Designing a minibinder against a Lachnospiraceae nitroreductase

The target is a nitroreductase domain-containing protein from unclassified Lachnospiraceae.

Target sequence: MLDAIKNRCSVRKYKPEQIKDEELNTILEAARMAPSGKNDRKAKIYVFQNPEKMEELGNVFRDAALAGHAEGIPAAMASIMKRKTYHFCFHAPTFLLVTYEKDNYNALANTACLLENAMLAATELSIGSCYLNMGRRCAKDEGLQNFLKQFGYTDAEEVTGGLALGYPEGELVRNKKTEGNDIVWIR

Starting binder: MSNVKKFLKKLRDLVKDVFGDDAKYLFDMMDRIENEDDESEQDQMLQKVLEDIIDEIDSSDIAEKKKDKAFEELYMYMHEFMFGDSL

Structure prediction before any mutation:
Amino acid sequence: MLDAIKNRCSVRKYKPEQIKDEELNTILEAARMAPSGKNDRKAKIYVFQNPEKMEELGNVFRDAALAGHAEGIPAAMASIMKRKTYHFCFHAPTFLLVTYEKDNYNALANTACLLENAMLAATELSIGSCYLNMGRRCAKDEGLQNFLKQFGYTDAEEVTGGLALGYPEGELVRNKKTEGNDIVWIR
Amino acid sequence: MSNVKKFLKKLRDLVKDVFGDDAKYLFDMMDRIENEDDESEQDQMLQKVLEDIIDEIDSSDIAEKKKDKAFEELYMYMHEFMFGDSL
């Protein structure tokens, strides 16, 4: 098994130091090399590294969740999200928000391939990552859509995924499960 | 260790850090959750104990910085439990 695949894990504690531009560019290149359905390459990657804009995005996610516009968020989690200590990306200094063109059958699969490549590249560089779906859960929230318009978001696209990036702080948890995902042999 | 067992261990550690041994009711609830075989009933019990933990932290006399730390950790643990290592 390749070392990056074996070592990749979800990181939820990050150092405050920003990752280097060279490292981020390597990660973004890996993301852009991902396969896409019919090779359509219709993703946009919004790179958040501005702390004020990341705080505003977190407020948008909280407001969407409290309004019932975030799919699959339990009441207890929404209750914690209203607190001042809520940080949607665990204080990671970089967050990638991914959109895809609307009505693309492959949008979620393409986004997953793109972000898996990014996570493996980050792991090779000793950069931690965490796949974050709050943006996708809030994709139809008008507050989120309006917030993103200041960065060139249009009604032709929809949020499909997100990724926290940063240098990990503390001990990494690598409890990879090998059971499940049944394998059926047709020999 | 099951995903629920790992989560409950973190919740027990958090509750002990905040309340010491004074939160017997919460520990008893977590013990019952760990032993519940019905996933739907277990999820309902988890939802309830989480609400109770939040309420007890909110209403406690502990320092505001300790409350802030507890809620930050609780969010991290809940996110790990619900969404795991990946998507």
């Amino acid at each position: 098994m390749l070392d990056a695949i074996k070592n990749r894990c979800s990181v939820r504690k990050y150092k405050p130091e920003q990752i280097k531009d060279e490292e981020l560019n390597t990660i973004l290149e890996a993301a852009r090399m991902a396969p896409s359905g019919k090779n359509d390459r219709k993703a946009k990657i919004y790179v958040f590294q501005n702390p004020e804009k990341m705080e505003e995005l977190g407020n948008v996610f909280r407001d969407a969740a409290l309004a019932g516009h975030a799919e699959g968020i339990p009441a207890a989690m929404a209750s914690i999200m209203k607190r001042k200590t809520y940080h949607f990306c665990f204080h990671a200094p970089t967050f990638l928000l991914v959109t895809y063109e609307k009505d693309n059958y492959n949008a979620l699969a393409n986004t997953a391939c793109l972000l898996e490549n990014a996570m493996l590249a980050a792991t090779e560089l000793s950069i931690g990552s965490c796949y974050l779906n709050m943006g996708r859960r809030c994709a139809k929230d008008e507050g989120l859509q309006n917030f993103l318009k200041q960065f060139g978001y249009t009604d032709a696209e929809e949020v499909t995924g997100g990724l926290a990036l940063g240098y990990p702080e503390g001990e990494l948890v690598r409890n990879k499960k090998t059971e499940g995902n049944d394998i059926v042999w047709i020999r | 260790m099951s995903n629920v067992k790992k989560f409950l261990k973190k919740l027990r550690d958090l509750v002990k850090d905040v309340f010491g041994d004074d939160a017997k009711y919460l520990f008893d609830m977590m013990d019952r959750i760990e032993n519940e075989d019905d996933e739907s009933e277990q999820d309902q019990m988890l939802q309830k104990v989480l609400e109770d933990i939040i309420d007890e932290i909110d209403s406690s006399d502990i320092a505001e910085k300790k409350k802030d730390k507890a809620f930050e950790e609780l969010y991290m643990y809940m996110h790990e439990f619900m969404f795991g290592d990946s998507l």

All structures and outcomes here come from computer prediction, and none has been tested experimentally.

Problem: What do F71D and G84D do, in the binder's fourth helix and its tail?

Solution: Predicted affinity is about the same, so the starting design remains the baseline. Asp71 keeps Phe71's contact with target Arg83, adding a salt bridge to it and a hydrogen bond to target Thr85. Asp84 pairs with target Lys177. Contacts lost elsewhere may offset these gains.

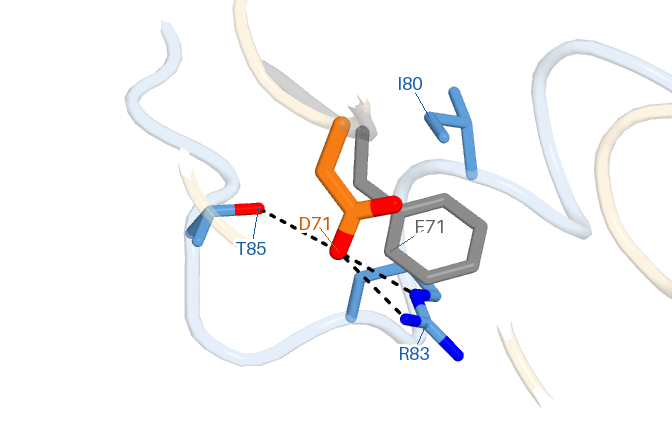
F71D beside target Ile80, Arg83 and Thr85, with the old side chain gray, the new one orange and the target's residues blue. These views use one predicted model apiece and draw its polar contacts as dashes; the discussion ignores those that don't recur across predictions.

Problem: How do D68Y in helix 4 and L87E at the tail's tip fare?

Solution: They are predicted to be tolerated, and the baseline stands. Tyr68 stays against target Thr85 but gives up the salt bridge to target Lys84. Glu87 loses leucine's contact with target Tyr131. Neither lost interaction seems essential.

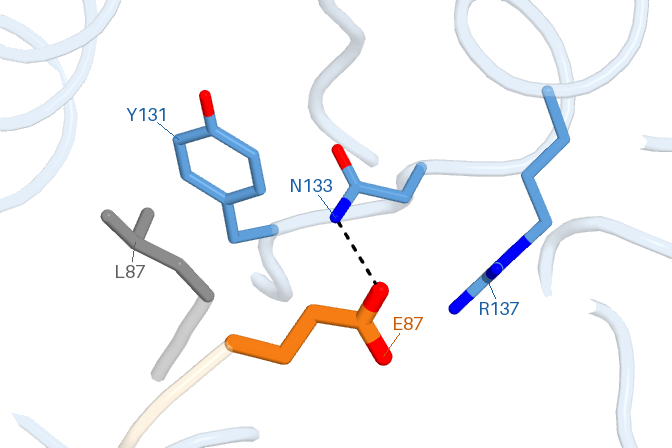
L87E with target Tyr131, Asn133 and Arg137.

Problem: Does F81Y, in helix 4, matter?

Solution: No real change in binding is expected, and the swap is left behind. Neither ring makes lasting contact with the target.

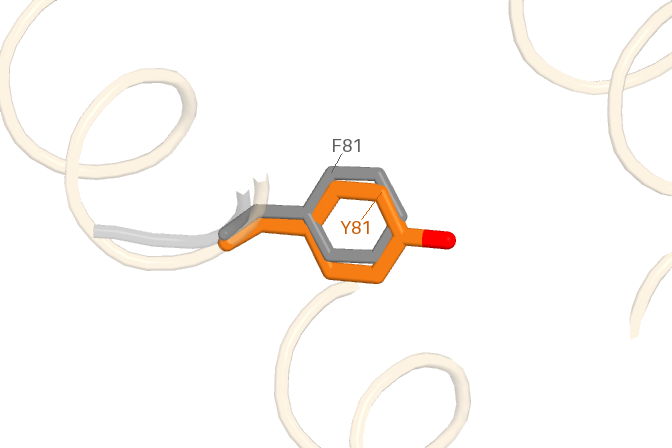
F81Y, with no target residue near enough to draw.

Problem: What follows from Y75H, in the middle of helix 4?

Solution: The binder is predicted to bind more tightly and becomes the baseline. Like tyrosine, histidine sits against target Met77, Ile80, Tyr86 and Phe90. Its smaller ring may let the helix settle differently, since binder His79 now reaches target Met77, but the contacts give no firm explanation.

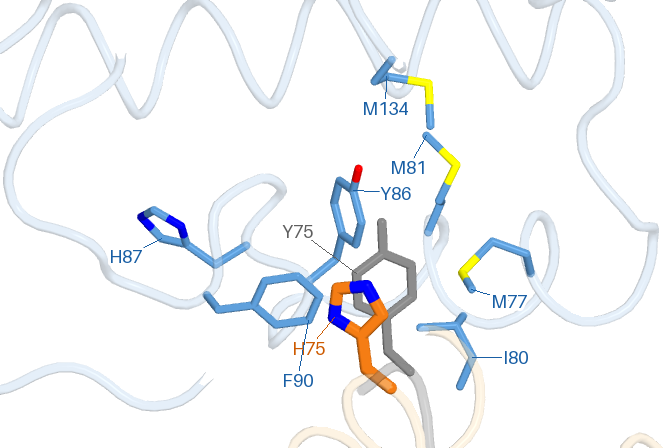
Y75H among target residues including Met77, Ile80, Tyr86 and Phe90.

Problem: What about E80D and F83A, late in helix 4?

Solution: Predicted affinity holds steady, and so does the baseline. Glu80 only grazes target Arg12, whereas the shorter Asp80 forms a salt bridge with it. Ala83 loses the phenyl ring's contact with target Pro74, so gain and loss may cancel.

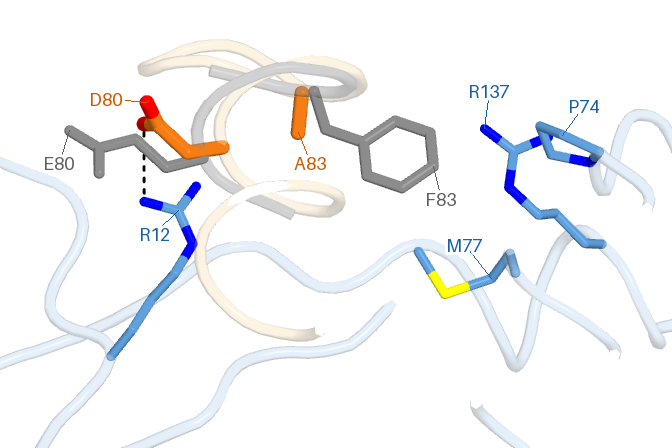
F83A and E80D with target Arg12, Pro74, Met77 and Arg137.

Problem: How does the binder respond to I54V in helix 3, with F71Q and H79W in helix 4?

Solution: This step is predicted to impair binding severely and is discarded. In the baseline, Ile54 touches target Ile80, Phe71 touches target Arg83, and His79 hydrogen-bonds to target Arg12 beside Met77 and Phe90. The variant cannot be placed reliably on the target. Tryptophan may be too bulky, but no single swap can be blamed.

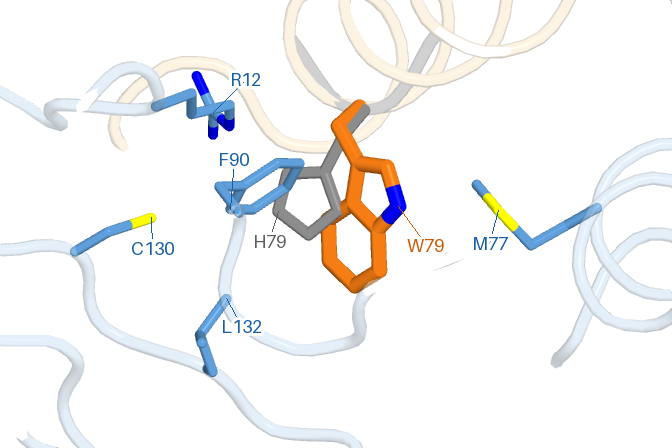
H79W with target Arg12, Met77, Phe90, Cys130 and Leu132.

Problem: What comes of L50I in helix 3 and F83L at the end of helix 4?

Solution: The pair is expected to help and joins the baseline. Ile50 keeps leucine's contact with target Ala76. Leu83 retains target Pro74, adds target Met77 and makes a backbone hydrogen bond to target Arg137. Flexible leucine may fit this greasy patch better than a ring, though the swaps share the credit.

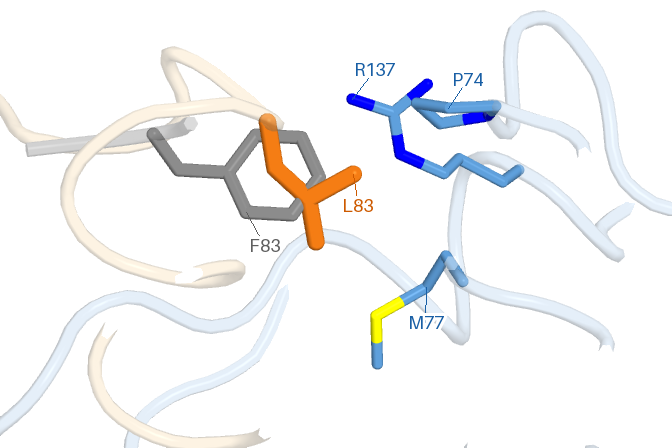
F83L with target Pro74, Met77 and Arg137.

Problem: What happens with E51K and I54T in helix 3, plus M76F in helix 4?

Solution: Predicted affinity is lower, so all are dropped. Lys51 touches target Ala75 but loses glutamate's hydrogen bond to target Ser79. The smaller, polar Thr54 leaves target Ile80 for Ala76 and Ser79. Phe76 keeps target Lys13 and Phe90 but loses methionine's contact with Arg12. Any of these losses could matter.

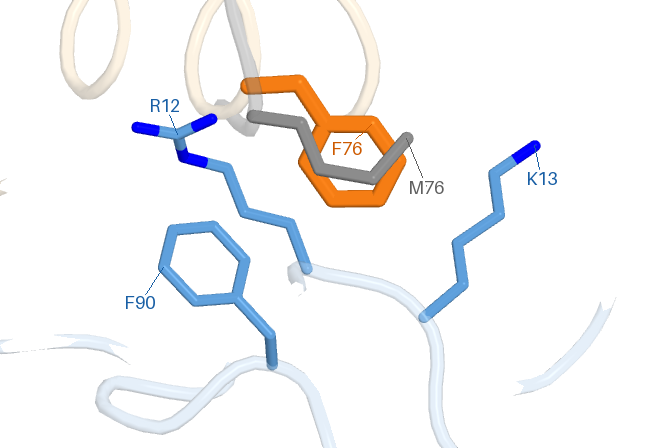
M76F with target Arg12, Lys13 and Phe90.

Problem: What do M76R and L83F, both in helix 4, do?

Solution: Binding is predicted to stay about level, and the baseline is unchanged. Arg76 keeps methionine's neighbors but brings a positive charge near target Lys13. Phe83 makes only glancing contacts where leucine was well seated. New tail interactions with target Arg8 and Arg12 may compensate.

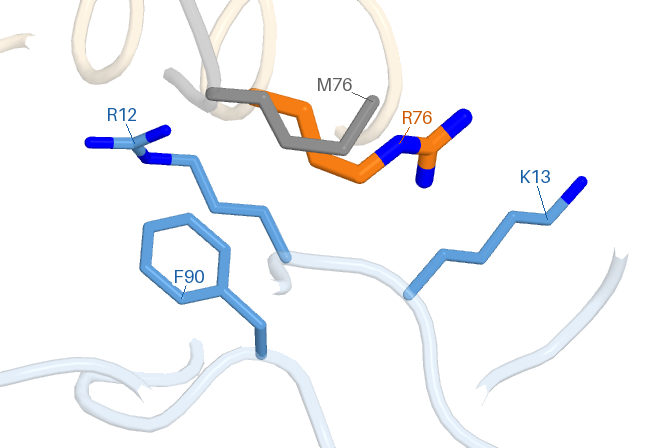
M76R with target Arg12, Lys13 and Phe90.

Problem: How does L74F, in helix 4, fare?

Solution: It is expected to hurt and is not kept. Both side chains meet target Ile80, but binder Ile54 now loses that residue, and binder Glu51 loses its bond to target Ser79. The larger ring probably nudges helix 3 out of position.

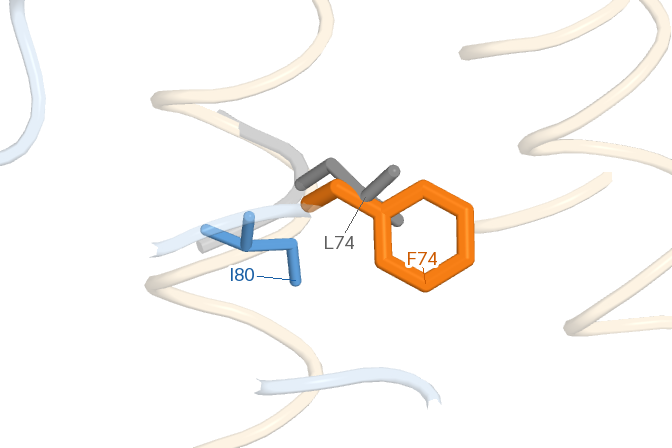
L74F with target Ile80.

Problem: What is the effect of D68W in helix 4 and S86L in the tail?

Solution: The variant is predicted to bind more weakly and is set aside. Trp68 adds target Lys84 to aspartate's contact with Thr85, and Leu86 reaches target Tyr131, unlike the loosely engaged serine. Binder His79 loses target Leu132 and binder Glu64 its salt bridge, but the cause is unclear.

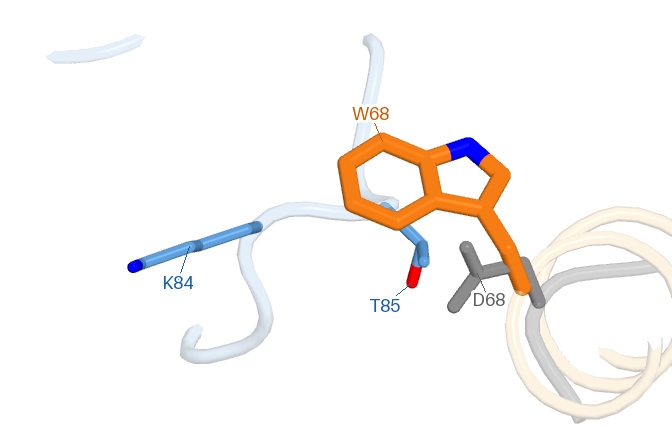
D68W with target Lys84 and Thr85.

Problem: What about L74D and M78A, a turn apart in helix 4?

Solution: They are predicted to be very damaging, so the baseline stays. Leu74 and Met78 both cover target Ile80, and Met78 also covers target Ala76 and Met77. Their replacements scarcely reach this surface. Removing nonpolar bulk while adding a charge likely undermines the hydrophobic center of the interface.

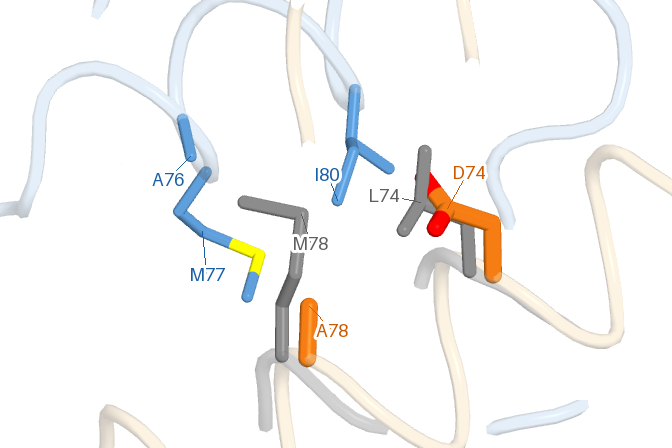
M78A and L74D with target Ala76, Met77 and Ile80.

Problem: Does M82F, late in helix 4, change anything?

Solution: The swap is predicted to be tolerated but is not adopted. Either hydrophobic side chain rests on target Pro74, although binder Leu83 now loses that contact.

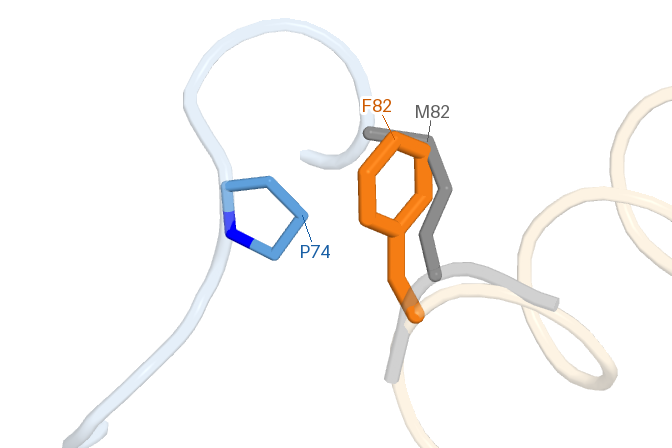
M82F with target Pro74.

Problem: What does L87E do alone at the tail's tip?

Solution: Predicted affinity barely moves, leaving the baseline in place. Leucine only brushes target Arg8, and glutamate is similarly loose near target Arg8, Cys9, Ser10 and Lys176. The tip appears to contribute little.

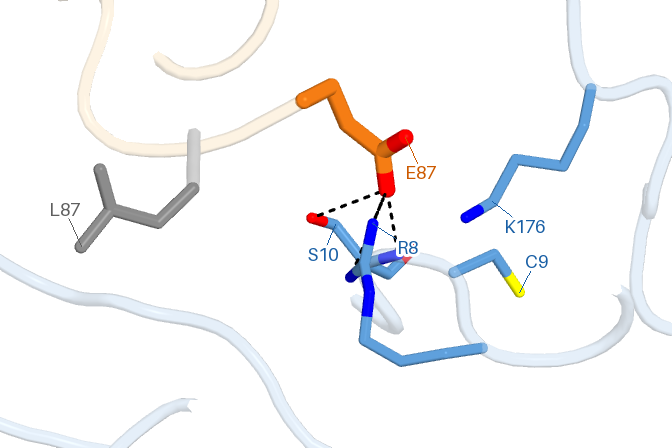
L87E with target Arg8, Cys9, Ser10 and Lys176, the old binder overlaid on the new pose.

Problem: How do Q47N and I54L in helix 3 fare with E64Q in helix 4?

Solution: Together they are predicted to improve binding, giving a new baseline. Asn47 keeps glutamine's hydrogen bonds to the backbone of target Ala75 and Ala76 and now also nestles against both. Leu54 keeps target Ile80 and adds target Arg83. Gln64 gives up a salt bridge to target Lys84. A closer fit of helix 3 plausibly outweighs that loss.

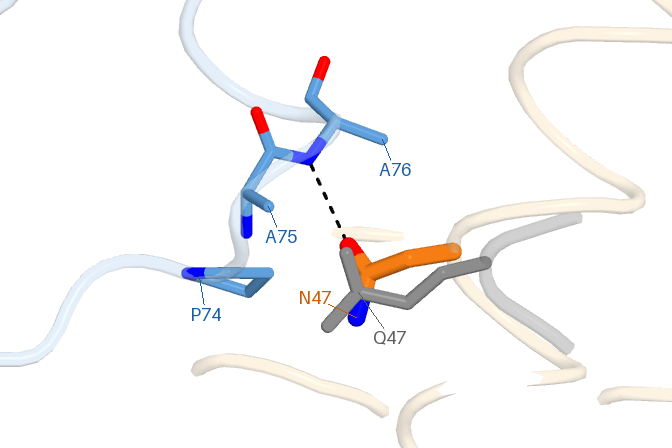
Q47N with target Pro74, Ala75 and Ala76.

Problem: What follows from E51I in helix 3 and H79D in helix 4?

Solution: Predicted affinity falls, and neither is kept. Ile51 still touches target Ala76 but cannot hydrogen-bond to target Ser79. Asp79 turns histidine's hydrogen bond with target Arg12 into a salt bridge, yet loses target Leu132. A charge may be poorly suited to a site that also borders target Phe90.

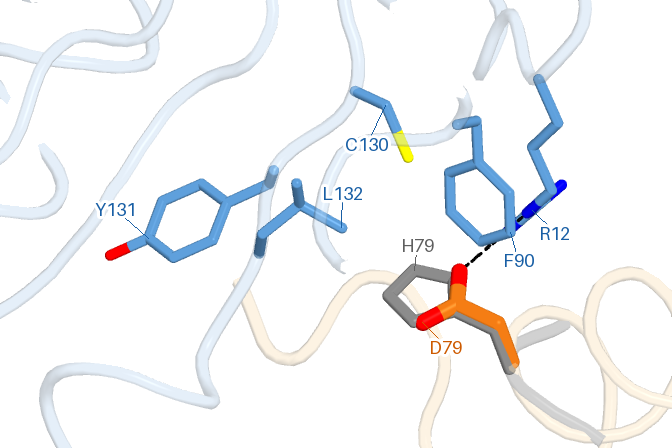
H79D with target Arg12, Phe90, Cys130, Tyr131 and Leu132.

Problem: What do E72I, M76R and M82F do together along helix 4?

Solution: They are expected to hurt, and the baseline holds. Ile72 leans on target Thr85, which glutamate only skims, and Phe82 stays on target Pro74. Arg76 bonds to the backbone of target Arg12 but lies near the like-charged Lys13. Further off, binder Asn47 loses its hydrogen bonds, which may be the larger cost.

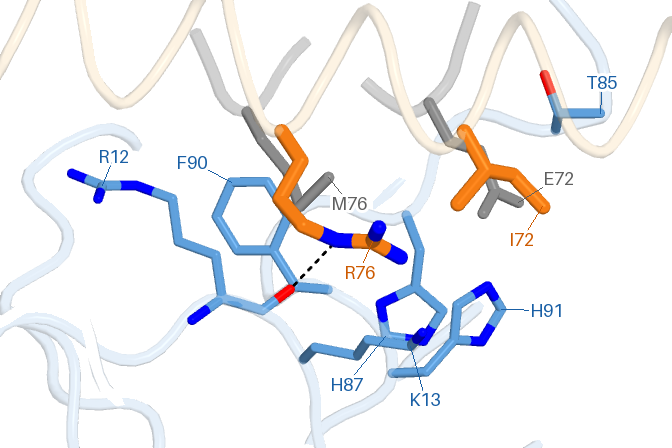
M76R and E72I with target Arg12, Lys13, Thr85, His87, Phe90 and His91.

Problem: How do M76R and L83F fare on the current baseline?

Solution: This time they are predicted to impair binding and are dropped. Arg76 again approaches target Lys13, and Phe83 lacks leucine's close fit with target Ile73, Pro74 and Met77. Binder Asn47 also loses its hydrogen bonds. The earlier baseline may have tolerated this pair because it had a less snug helix 3 to disturb.

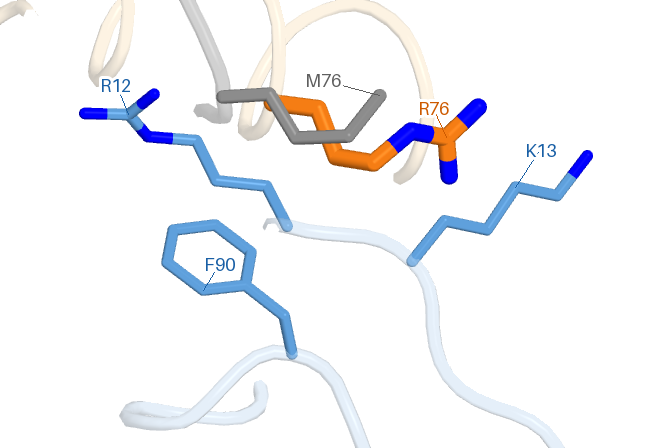
M76R with target Arg12, Lys13 and Phe90.

The best design carries Q47N, L50I, I54L, E64Q, Y75H and F83L. It has a confidently modelled interface and is predicted to bind much more tightly than the starting design.

Final binder: MSNVKKFLKKLRDLVKDVFGDDAKYLFDMMDRIENEDDESEQDQMLNKVIEDILDEIDSSDIAQKKKDKAFEELHMYMHEFMLGDSL

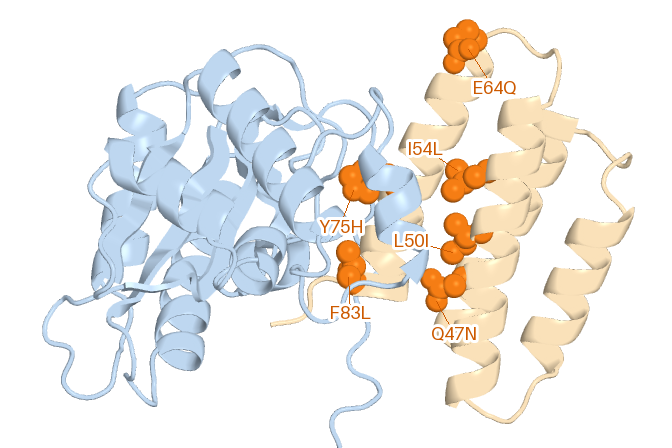
The final complex, with the target pale blue, the binder pale orange and the changed side chains as orange spheres.

The predictions favor a close, mostly nonpolar fit around target Ala76, Met77 and Ile80, supplied by binder Ile50, Leu54, Leu74 and Met78. Histidine is preferred to tyrosine at binder position 75. Binder Met82 and Leu83 cover target Pro74, though other hydrophobic residues can be tolerated there. Around this center, the favored design uses Asn47 to bond with the target backbone, Glu51 to bond with target Ser79, and His79 and uncharged Met76 to meet target Arg12 and Phe90.

The predictions argue against a bulky ring at binder position 74, and against combining a charge there with a small residue at 78. Arginine at 76 and replacements at 51 or 79 also look risky, although they appear only alongside other swaps. Binder positions 81 and 87 seem permissive, and extra salt bridges do not reliably raise predicted affinity.